Scientist: The target is a bacterial DNA methyltransferase, with this sequence: MNIKNPRLTLDQRRELRRNQTKAEEILWKEVRARKLGVKFRRQYGIGPYILDFYAPSIKLAIEVDGRIHLKKEVQIKDRNRDAFLNRNEIHVLRIENEEIENELDKVLSKIKIELKLLDSK

The starting binder is a nanobody, with this one: EVQLVESGGGLVQPGGSLTLSCAASGFTFSTYSMAWYRQAPGKKRELVAGVDRNGKTVYMDSVKGRFTISRDNAKNSVYLQMNSLRAEDTAVYYCAASSLLQGGKRYWGQGTLVTVSS

Computed backbone of the complex, before any changes:
């Protein structure tokens, strides 16, 4: 039986990308310039992949994910990316666009808790 | 070989209590930060509580006042006391260990299931 993949329209893909970019800019304003005590870089290239935000000193990646309702095929491709990041000992914190746009304080609290546990002396 | 072994999960009624335990081996426990994460079906894994090597604790907002993390360096163990449990606390709970000396790498246990249901 041939499982048909539902196809997003061009307009749907453009909207998803715009929403992801908006959320990324909101979050970047809060993490840039060591505002959380750790240096983050955005659009960080590693191997064949690009991470939305990455703190090399603690190997923490933050991924802004607007694809929580995407089909299983996209999730399978994400598994290859996840396996690569795991082999490189990179911890990934995934945050949805809606959380950043609607619950930014909670998002920052989640990030700060992760940083506090990793940055202890 | 690093091992983290969780125990204490189970079925409990709303308002009930459970204590999760995590026994650690294969590393110098006292120099690591310890944490509990949880993952509910269809949701992302999230940090619930953590305790650093100096005993300083952190909690997610929804569990503050209900959950208490503690560590016993003599027993190489970390605990999560969970009180006033709610249906939304249902998840697989994972013990995790990390240290900056290891580049921030996290070690994970196999998880223990907590189900809060009538």
């Amino acid at each position: 039986m041939n499982i048909k993949n539902p196809r997003l329209t061009l307009d749907q893909r453009r909207e998803l990308r715009r929403n992801q970019t908006k959320a990324e800019e909101i979050l970047w304003k809060e993490v840039r310039a060591r505002k959380l005590g750790v240096k983050f870089r955005r659009q960080y290239g590693i191997g064949p992949y690009i991470l939305d935000f990455y703190a090399p000193s603690i190997k923490l990646a933050i991924e802004v994910d607007g694809r929580i309702h995407l089909k299983k095929e996209v999730q399978i491709k994400d598994r290859n990316r996840d396996a690569f990041l795991n082999r490189n000992e990179i911890h990934v914190l995934r945050i949805e666009n809606e959380e950043i746009e609607n619950e930014l304080d909670k998002v920052l609290s989640k990030i700060k808790i992760e940083l506090k546990l990793l940055d202890s002396k | 070989e690093v091992q983290l072994v969780e125990s204490g999960g189970g079925l409990v009624q709303p308002g009930g209590s459970l204590t999760l335990s995590c026994a650690a081996s294969g590393f110098t426990f006292s120099t690591y930060s310890m944490a509990w994460y949880r993952q509910a079906p269809g949701k992302k894994r999230e940090l619930v509580a953590g305790v650093d090597r100096n005993g300083k604790t952190v909690y997610m907002d929804s569990v503050k006042g209900r959950f208490t993390i503690s560590r016993d360096n003599a027993k190489n163990s970390v605990y999560l006391q969970m009180n006033s449990l709610r249906a939304e606390d249902t998840a697989v709970y994972y013990c995790a260990a990390s240290s900056l000396l290891q580049g921030g790498k996290r070690y994970w246990g196999q998880g223990t299931l907590v189900t809060v249901s009538s």

Where do they meet?

Colleague: The site includes a target helix bearing I113, E114, K116, L117 and L118, followed by S120 and K121 at the chain's end. Nearby are loop residues I58 and E89 and strand residues K59, H91 and R94, so hydrophobic side chains lie among charged ones. Numbering runs sequentially along each chain, without an antibody scheme. Every structure here, and every gain, loss or tie, is computed rather than measured.

Scientist: We compare each candidate with the reference, the best design so far. Do R to H at position 53 and N to L at position 54 make a better binder?

Colleague: No, a worse one is predicted. In the reference, R53 in the binder's CDR2 loop lies against target K121 and hydrogen bonds to its backbone, while binder N54 only grazes it. Shorter histidine may not reach as arginine does, but the candidate cannot be placed reliably, and either replacement could be responsible.

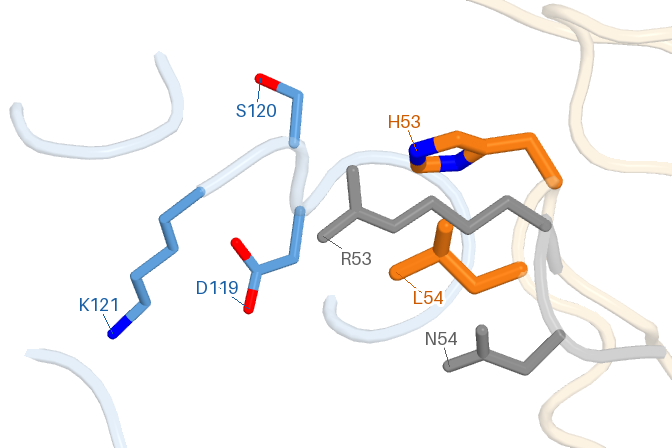
R to H at position 53 and N to L at position 54 near target D119, S120 and K121, with old side chains gray, new ones orange and target residues blue. The close-ups each come from a single predicted structure, whose polar contacts are dashed; the description keeps to bonds found in a majority of the models.

Scientist: What does L to D at position 100 do to complex formation?

Colleague: Complex formation is predicted to be disfavored. Binder L100, in CDR3, rests against target I58, L118 and D119. The candidate has no dependable placement, but a carboxylate would plausibly be unwelcome beside hydrophobic side chains and another acid.

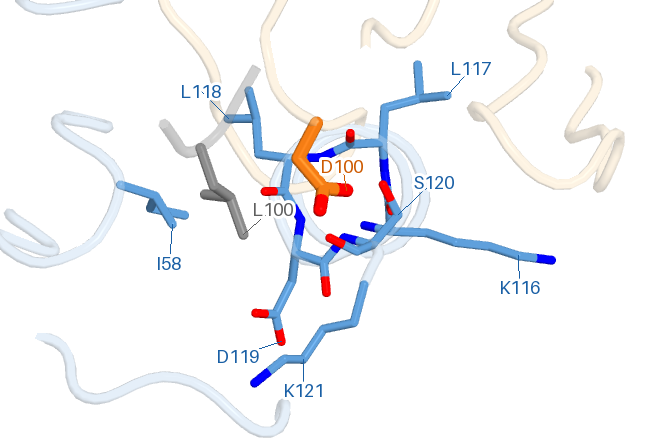
L to D at position 100, laid onto the reference pose, near target I58, L118 and D119.

Scientist: Does a candidate with M to V at position 34 and D to Y at position 52 outperform the reference?

Colleague: No, they are predicted to perform alike, so neither replacement stays. Binder position 34, in CDR1, only brushes target L117 either way. In CDR2, Y52 exchanges the aspartate's contact with target S120 for K116 and L117. Target L117 also gains contacts with binder A35 and S98 but loses V58, so the changes may offset each other.

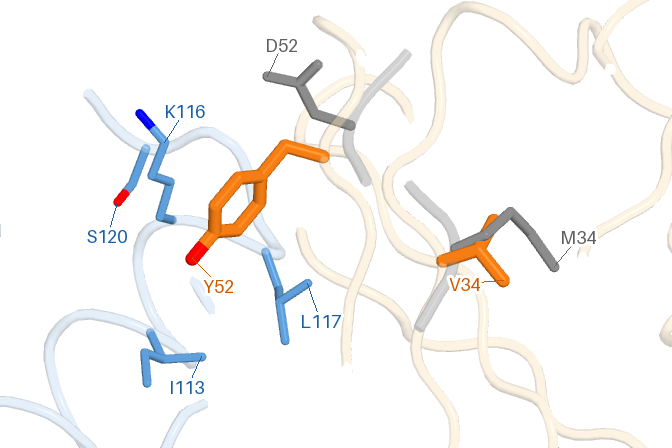
D to Y at position 52 and M to V at position 34, with target I113, K116, L117 and S120.

Scientist: Would R to S at position 106 disrupt binding?

Colleague: Yes, predicted binding suffers. Binder R106, in CDR3, lies against target H91 and L118 and forms a salt bridge with E114. Serine has neither that reach nor that charge, a likely explanation, though the candidate's position is uncertain.

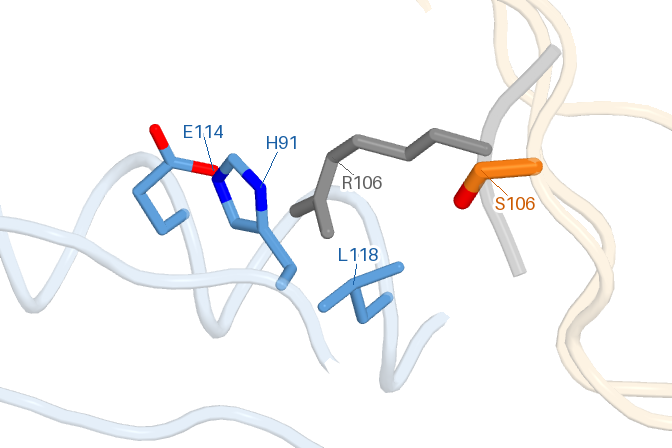
R to S at position 106, laid onto the reference pose, with target H91, E114 and L118.

Scientist: Does S to L at position 33 improve the binder?

Colleague: No, it is predicted to make it worse. Binder S33, in CDR1, sits against target L117 and hydrogen bonds to its backbone and to S120. No reliable arrangement emerges with leucine, which lacks the hydroxyl and may be too bulky so close to the target.

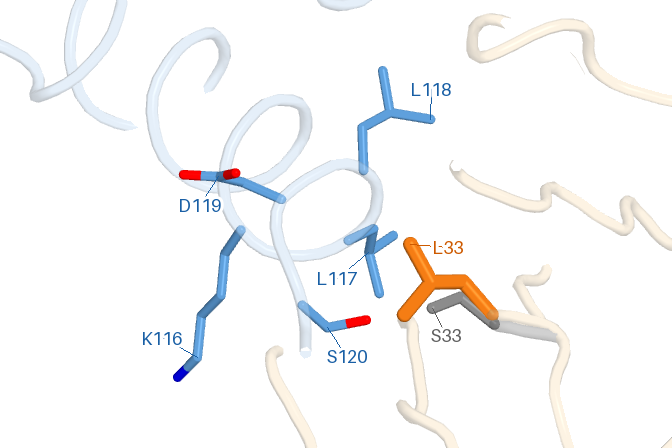
S to L at position 33, laid onto the reference pose, beside target K116 through S120.

Scientist: What is the prediction for S to I at position 98?

Colleague: Complex formation is predicted to be favored, and this becomes the reference. In CDR3, S98 only skims target L117 and L118, whereas I98 settles against L117. Covering that leucine with a branched hydrocarbon probably outweighs the lost contact between binder D52 and target S120.

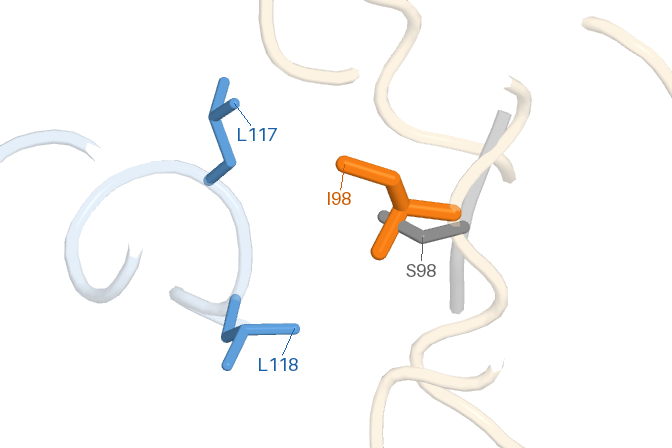
S to I at position 98, with target L117 and L118.

Scientist: Does S to R at position 99 outperform this new reference?

Colleague: Yes, it does in the prediction, so R99 is carried forward with I98. Neither serine nor arginine at this CDR3 position keeps a consistent contact with the target, so the contacts do not explain the gain.

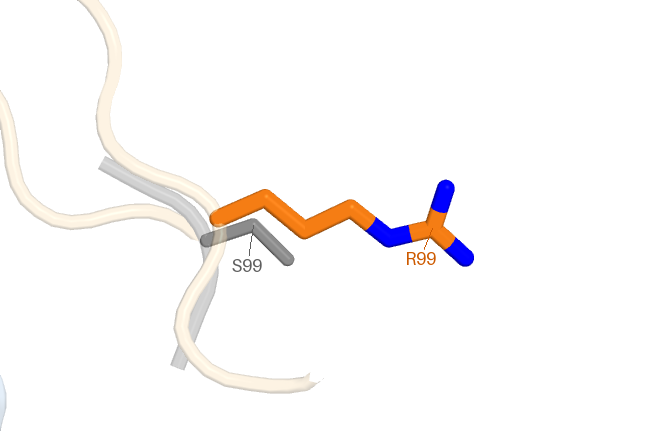
S to R at position 99, with no target residue close enough to draw.

Scientist: Would K to E at position 105 disrupt binding?

Colleague: Yes, severely, according to the prediction. Binder K105, in CDR3, rests on target E89 and forms a salt bridge with it. E105 finds no lasting partner, the binder shifts, and its framework Y37 stops packing against target E114. Turning an attractive charge pair into a repulsive one is the likely cause.

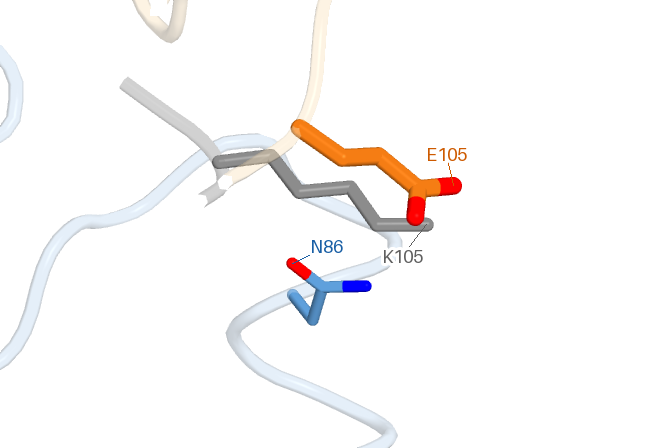
K to E at position 105, with the old binder laid onto the new pose and target N86 drawn.

Scientist: Does G to V at position 103 make a better binder?

Colleague: No, a worse one is expected. This CDR3 glycine is in marginal contact with target S57, I58 and K59, and valine is similarly marginal with I58, K59 and E89. Binder R53 even gains a hydrogen bond to the backbone of target S120. The contacts leave the loss unexplained; perhaps the loop needs glycine's backbone freedom.

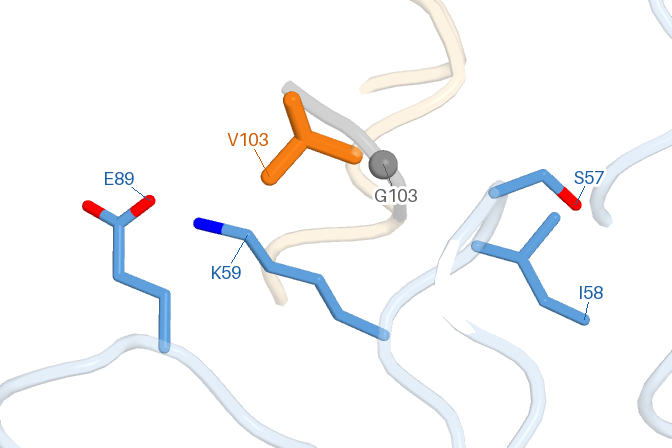
G to V at position 103, with target S57, I58, K59 and E89.

Scientist: How do G to E at position 50 and Y to D at position 59 affect complex formation?

Colleague: It is predicted to be strongly disfavored, with no trustworthy placement. In the reference, CDR2 residues G50 and Y59 lightly touch target L117 and I113, respectively. Acids beside that hydrophobic surface could be costly to bury, but the two effects cannot be separated.

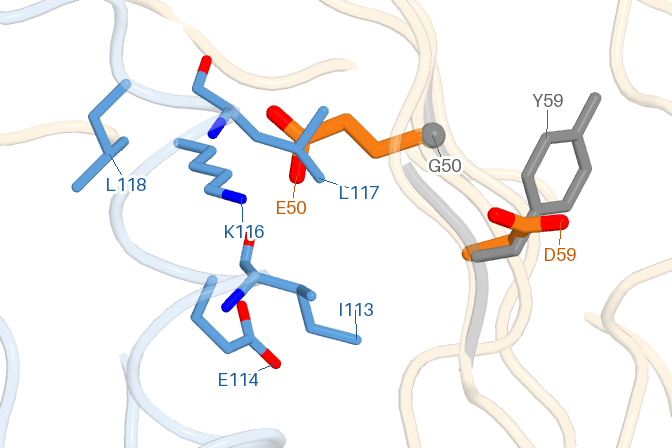
G to E at position 50 and Y to D at position 59, laid onto the reference pose, near target I113, E114 and L117.

Scientist: Does Q to Y at position 102 beat the reference?

Colleague: No, predicted binding is about the same, and Q102 stays. This CDR3 glutamine grazes target K59, and tyrosine grazes K59 and E89. The ring apparently finds too little surface to matter.

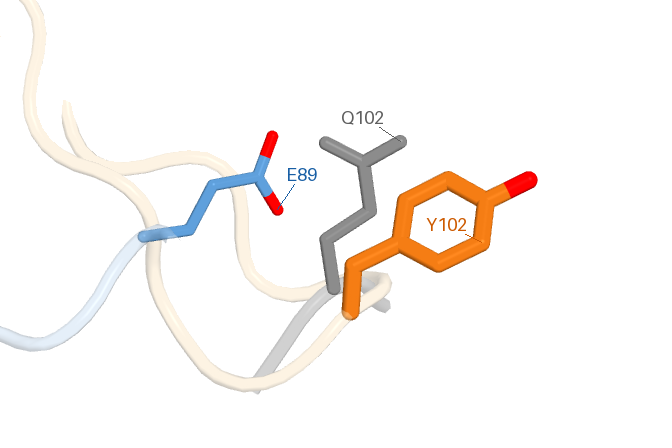
Q to Y at position 102, with target E89.

Scientist: Would G to F at position 104 disturb binding?

Colleague: Yes, modelled binding weakens. Binder G104, in CDR3, hardly reaches target I58 and L118, while phenylalanine presses against both. That added contact does not explain a loss, though accommodating a large ring might strain the loop.

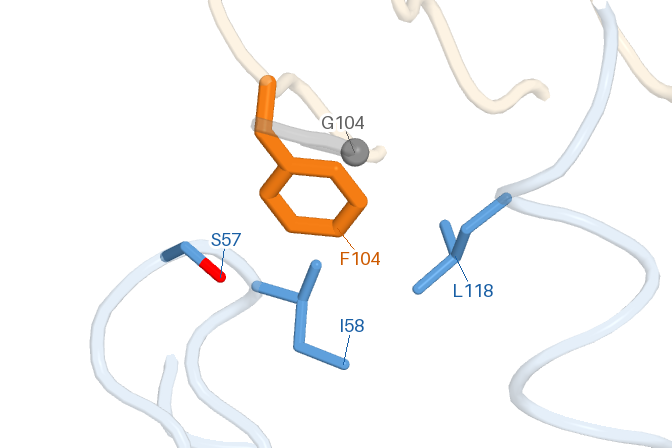
G to F at position 104, with the old binder laid onto the new pose, near target S57, I58 and L118.

Scientist: Do A to I at position 35 and L to N at position 100 give a better binder?

Colleague: No, a far worse one is predicted. In CDR1, I35 firms up alanine's faint contact with target L117. Binder N100 keeps leucine's contact with target L118 and adds S120, including a backbone hydrogen bond. But the binder shifts, and despite other new contacts, framework Y37, K44 and L47 lose their packing with target E114, R94 and L117, respectively. The local gains may cost the overall fit, though neither replacement can be singled out.

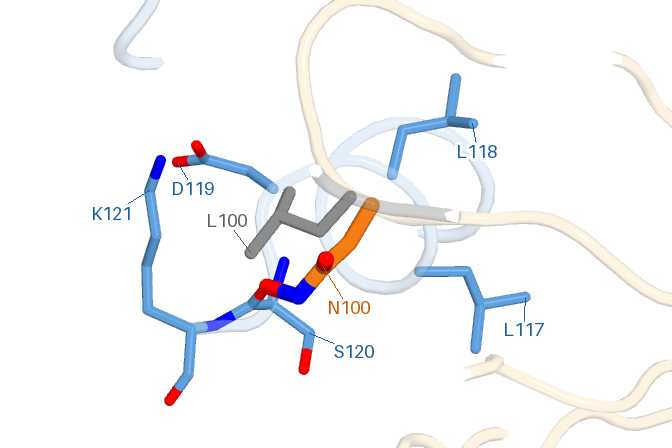
L to N at position 100, with target L117 through K121.

Scientist: What does K to L at position 105 mean for complex formation?

Colleague: It is predicted to be heavily disfavored. Leucine still lies against target E89 but cannot form the salt bridge, and new hydrogen bonds from binder D52 and N54 to the target's tail do not compensate. Since glutamate also fares badly here, the positive charge appears to be what counts.

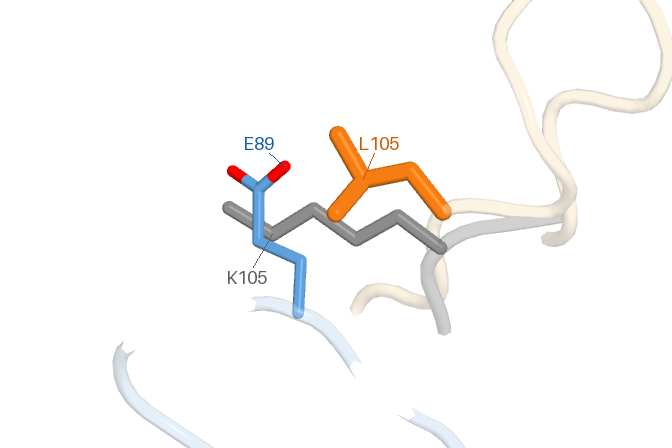
K to L at position 105, with target E89.

Scientist: Does S to Y at position 33 outperform the reference?

Colleague: No, it is predicted to fall far short. Binder S33 hydrogen bonds to the backbone of target L117, and the tyrosine candidate cannot be positioned with confidence. Tyrosine has a hydroxyl too, but much farther out. Together with the leucine result, this suggests room for only a small residue.

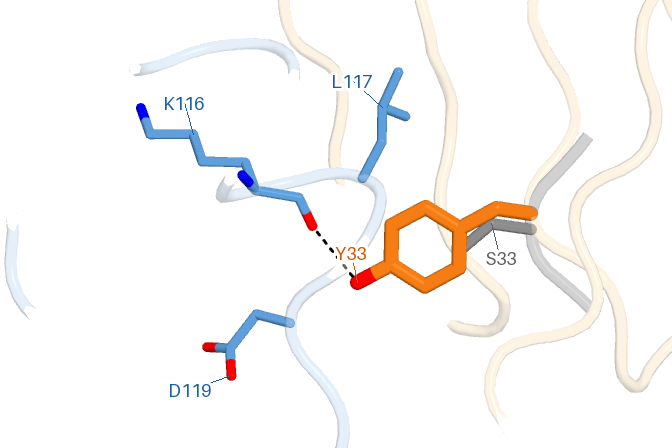
S to Y at position 33, with target K116, L117 and D119.

Scientist: Would Y to S at position 32 with G to V at position 104 disrupt binding?

Colleague: No, predicted binding improves, and both enter the reference. Binder position 32, in CDR1, has no persistent target contact either way. V104 turns glycine's slight touch on target I58 into packing. Meanwhile, binder R106 gains a hydrogen bond to the backbone of I58, giving up one to target H91 and its salt bridge with E114. This pair alone cannot show which replacement helps.

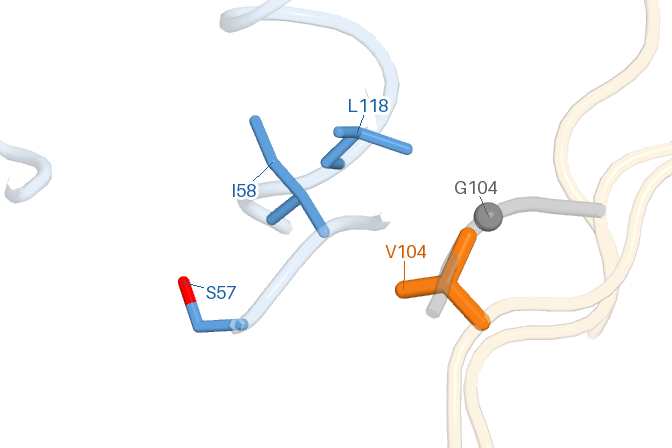
G to V at position 104, with target S57, I58 and L118.

Scientist: Does going back from I to S at position 98 make a better binder?

Colleague: No, a worse one is computed, so I98 stays. Serine gives up the packing against target L117 and only brushes L118. Among other rearrangements, binder V58 also loses L117, while binder K44 gains a salt bridge with target E96. Covering L117 still seems valuable in this background.

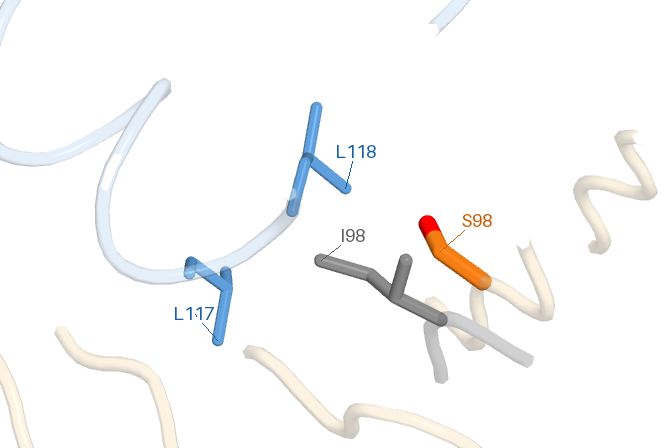
I to S at position 98, with target L117 and L118.

Scientist: What is predicted for V to G at position 104?

Colleague: Complex formation is predicted to be disfavored, so V104 stays. Glycine loses the packing with target I58, and binder R106 trades its hydrogen bond to that backbone for the salt bridge with target E114 again. With binder S32 unchanged, this isolates a benefit from valine. Given phenylalanine's earlier result, a modest hydrophobic side chain seems to suit this spot.

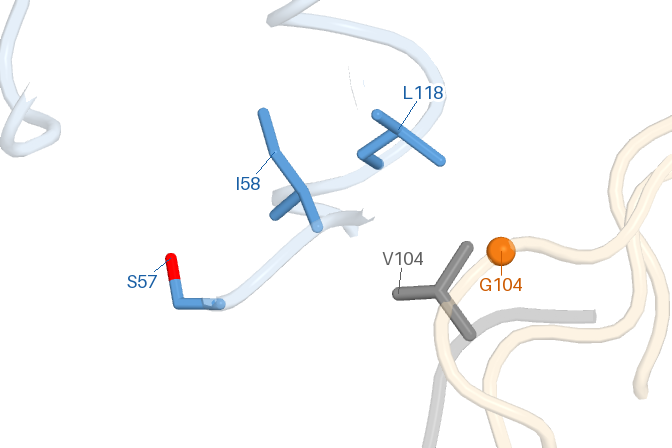
V to G at position 104, with target S57, I58 and L118.

Scientist: Which design comes out best overall?

Colleague: The one with Y to S at position 32, S to I at position 98, S to R at position 99 and G to V at position 104. It is predicted to bind far better than the start, with moderate confidence in the interface. Its sequence is: EVQLVESGGGLVQPGGSLTLSCAASGFTFSTSSMAWYRQAPGKKRELVAGVDRNGKTVYMDSVKGRFTISRDNAKNSVYLQMNSLRAEDTAVYYCAAIRLLQGVKRYWGQGTLVTVSS

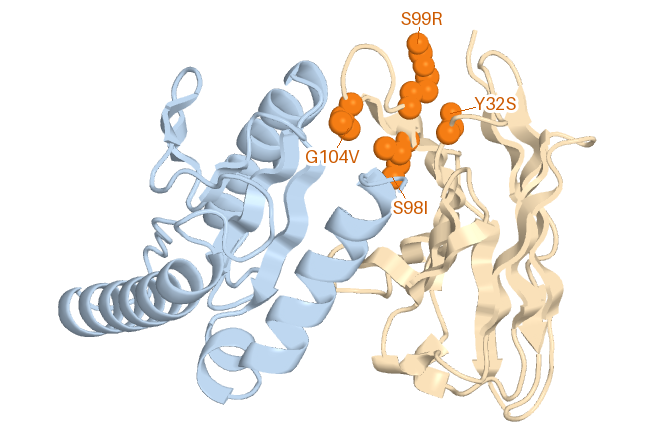
The whole final complex, with the target pale blue, the binder pale orange and side chains that differ from the start as orange spheres.

Scientist: So what does this target want from a binder?

Colleague: The predictions favor hydrophobic cover for its helix and neighboring loop: binder L47, V58 and I98 around target L117, binder L100 on target L118, and a compact V104 on target I58. Around that, they favor a small hydrogen-bonding residue at binder position 33, a positive charge at 105 for target E89, and arginine at 106, reaching the backbone of target I58 and K59. Framework Y37 adds hydrogen bonds to target H91 and E114. Binder R99 and G103 are also preferred, for reasons the contacts do not reveal.

The predictions argue against bulk at 33, a large ring at 104, losing the positive charge at 105, and acids beside the hydrophobic patch. Extra contacts alone are not enough, particularly when the binder shifts and gives up its framework packing.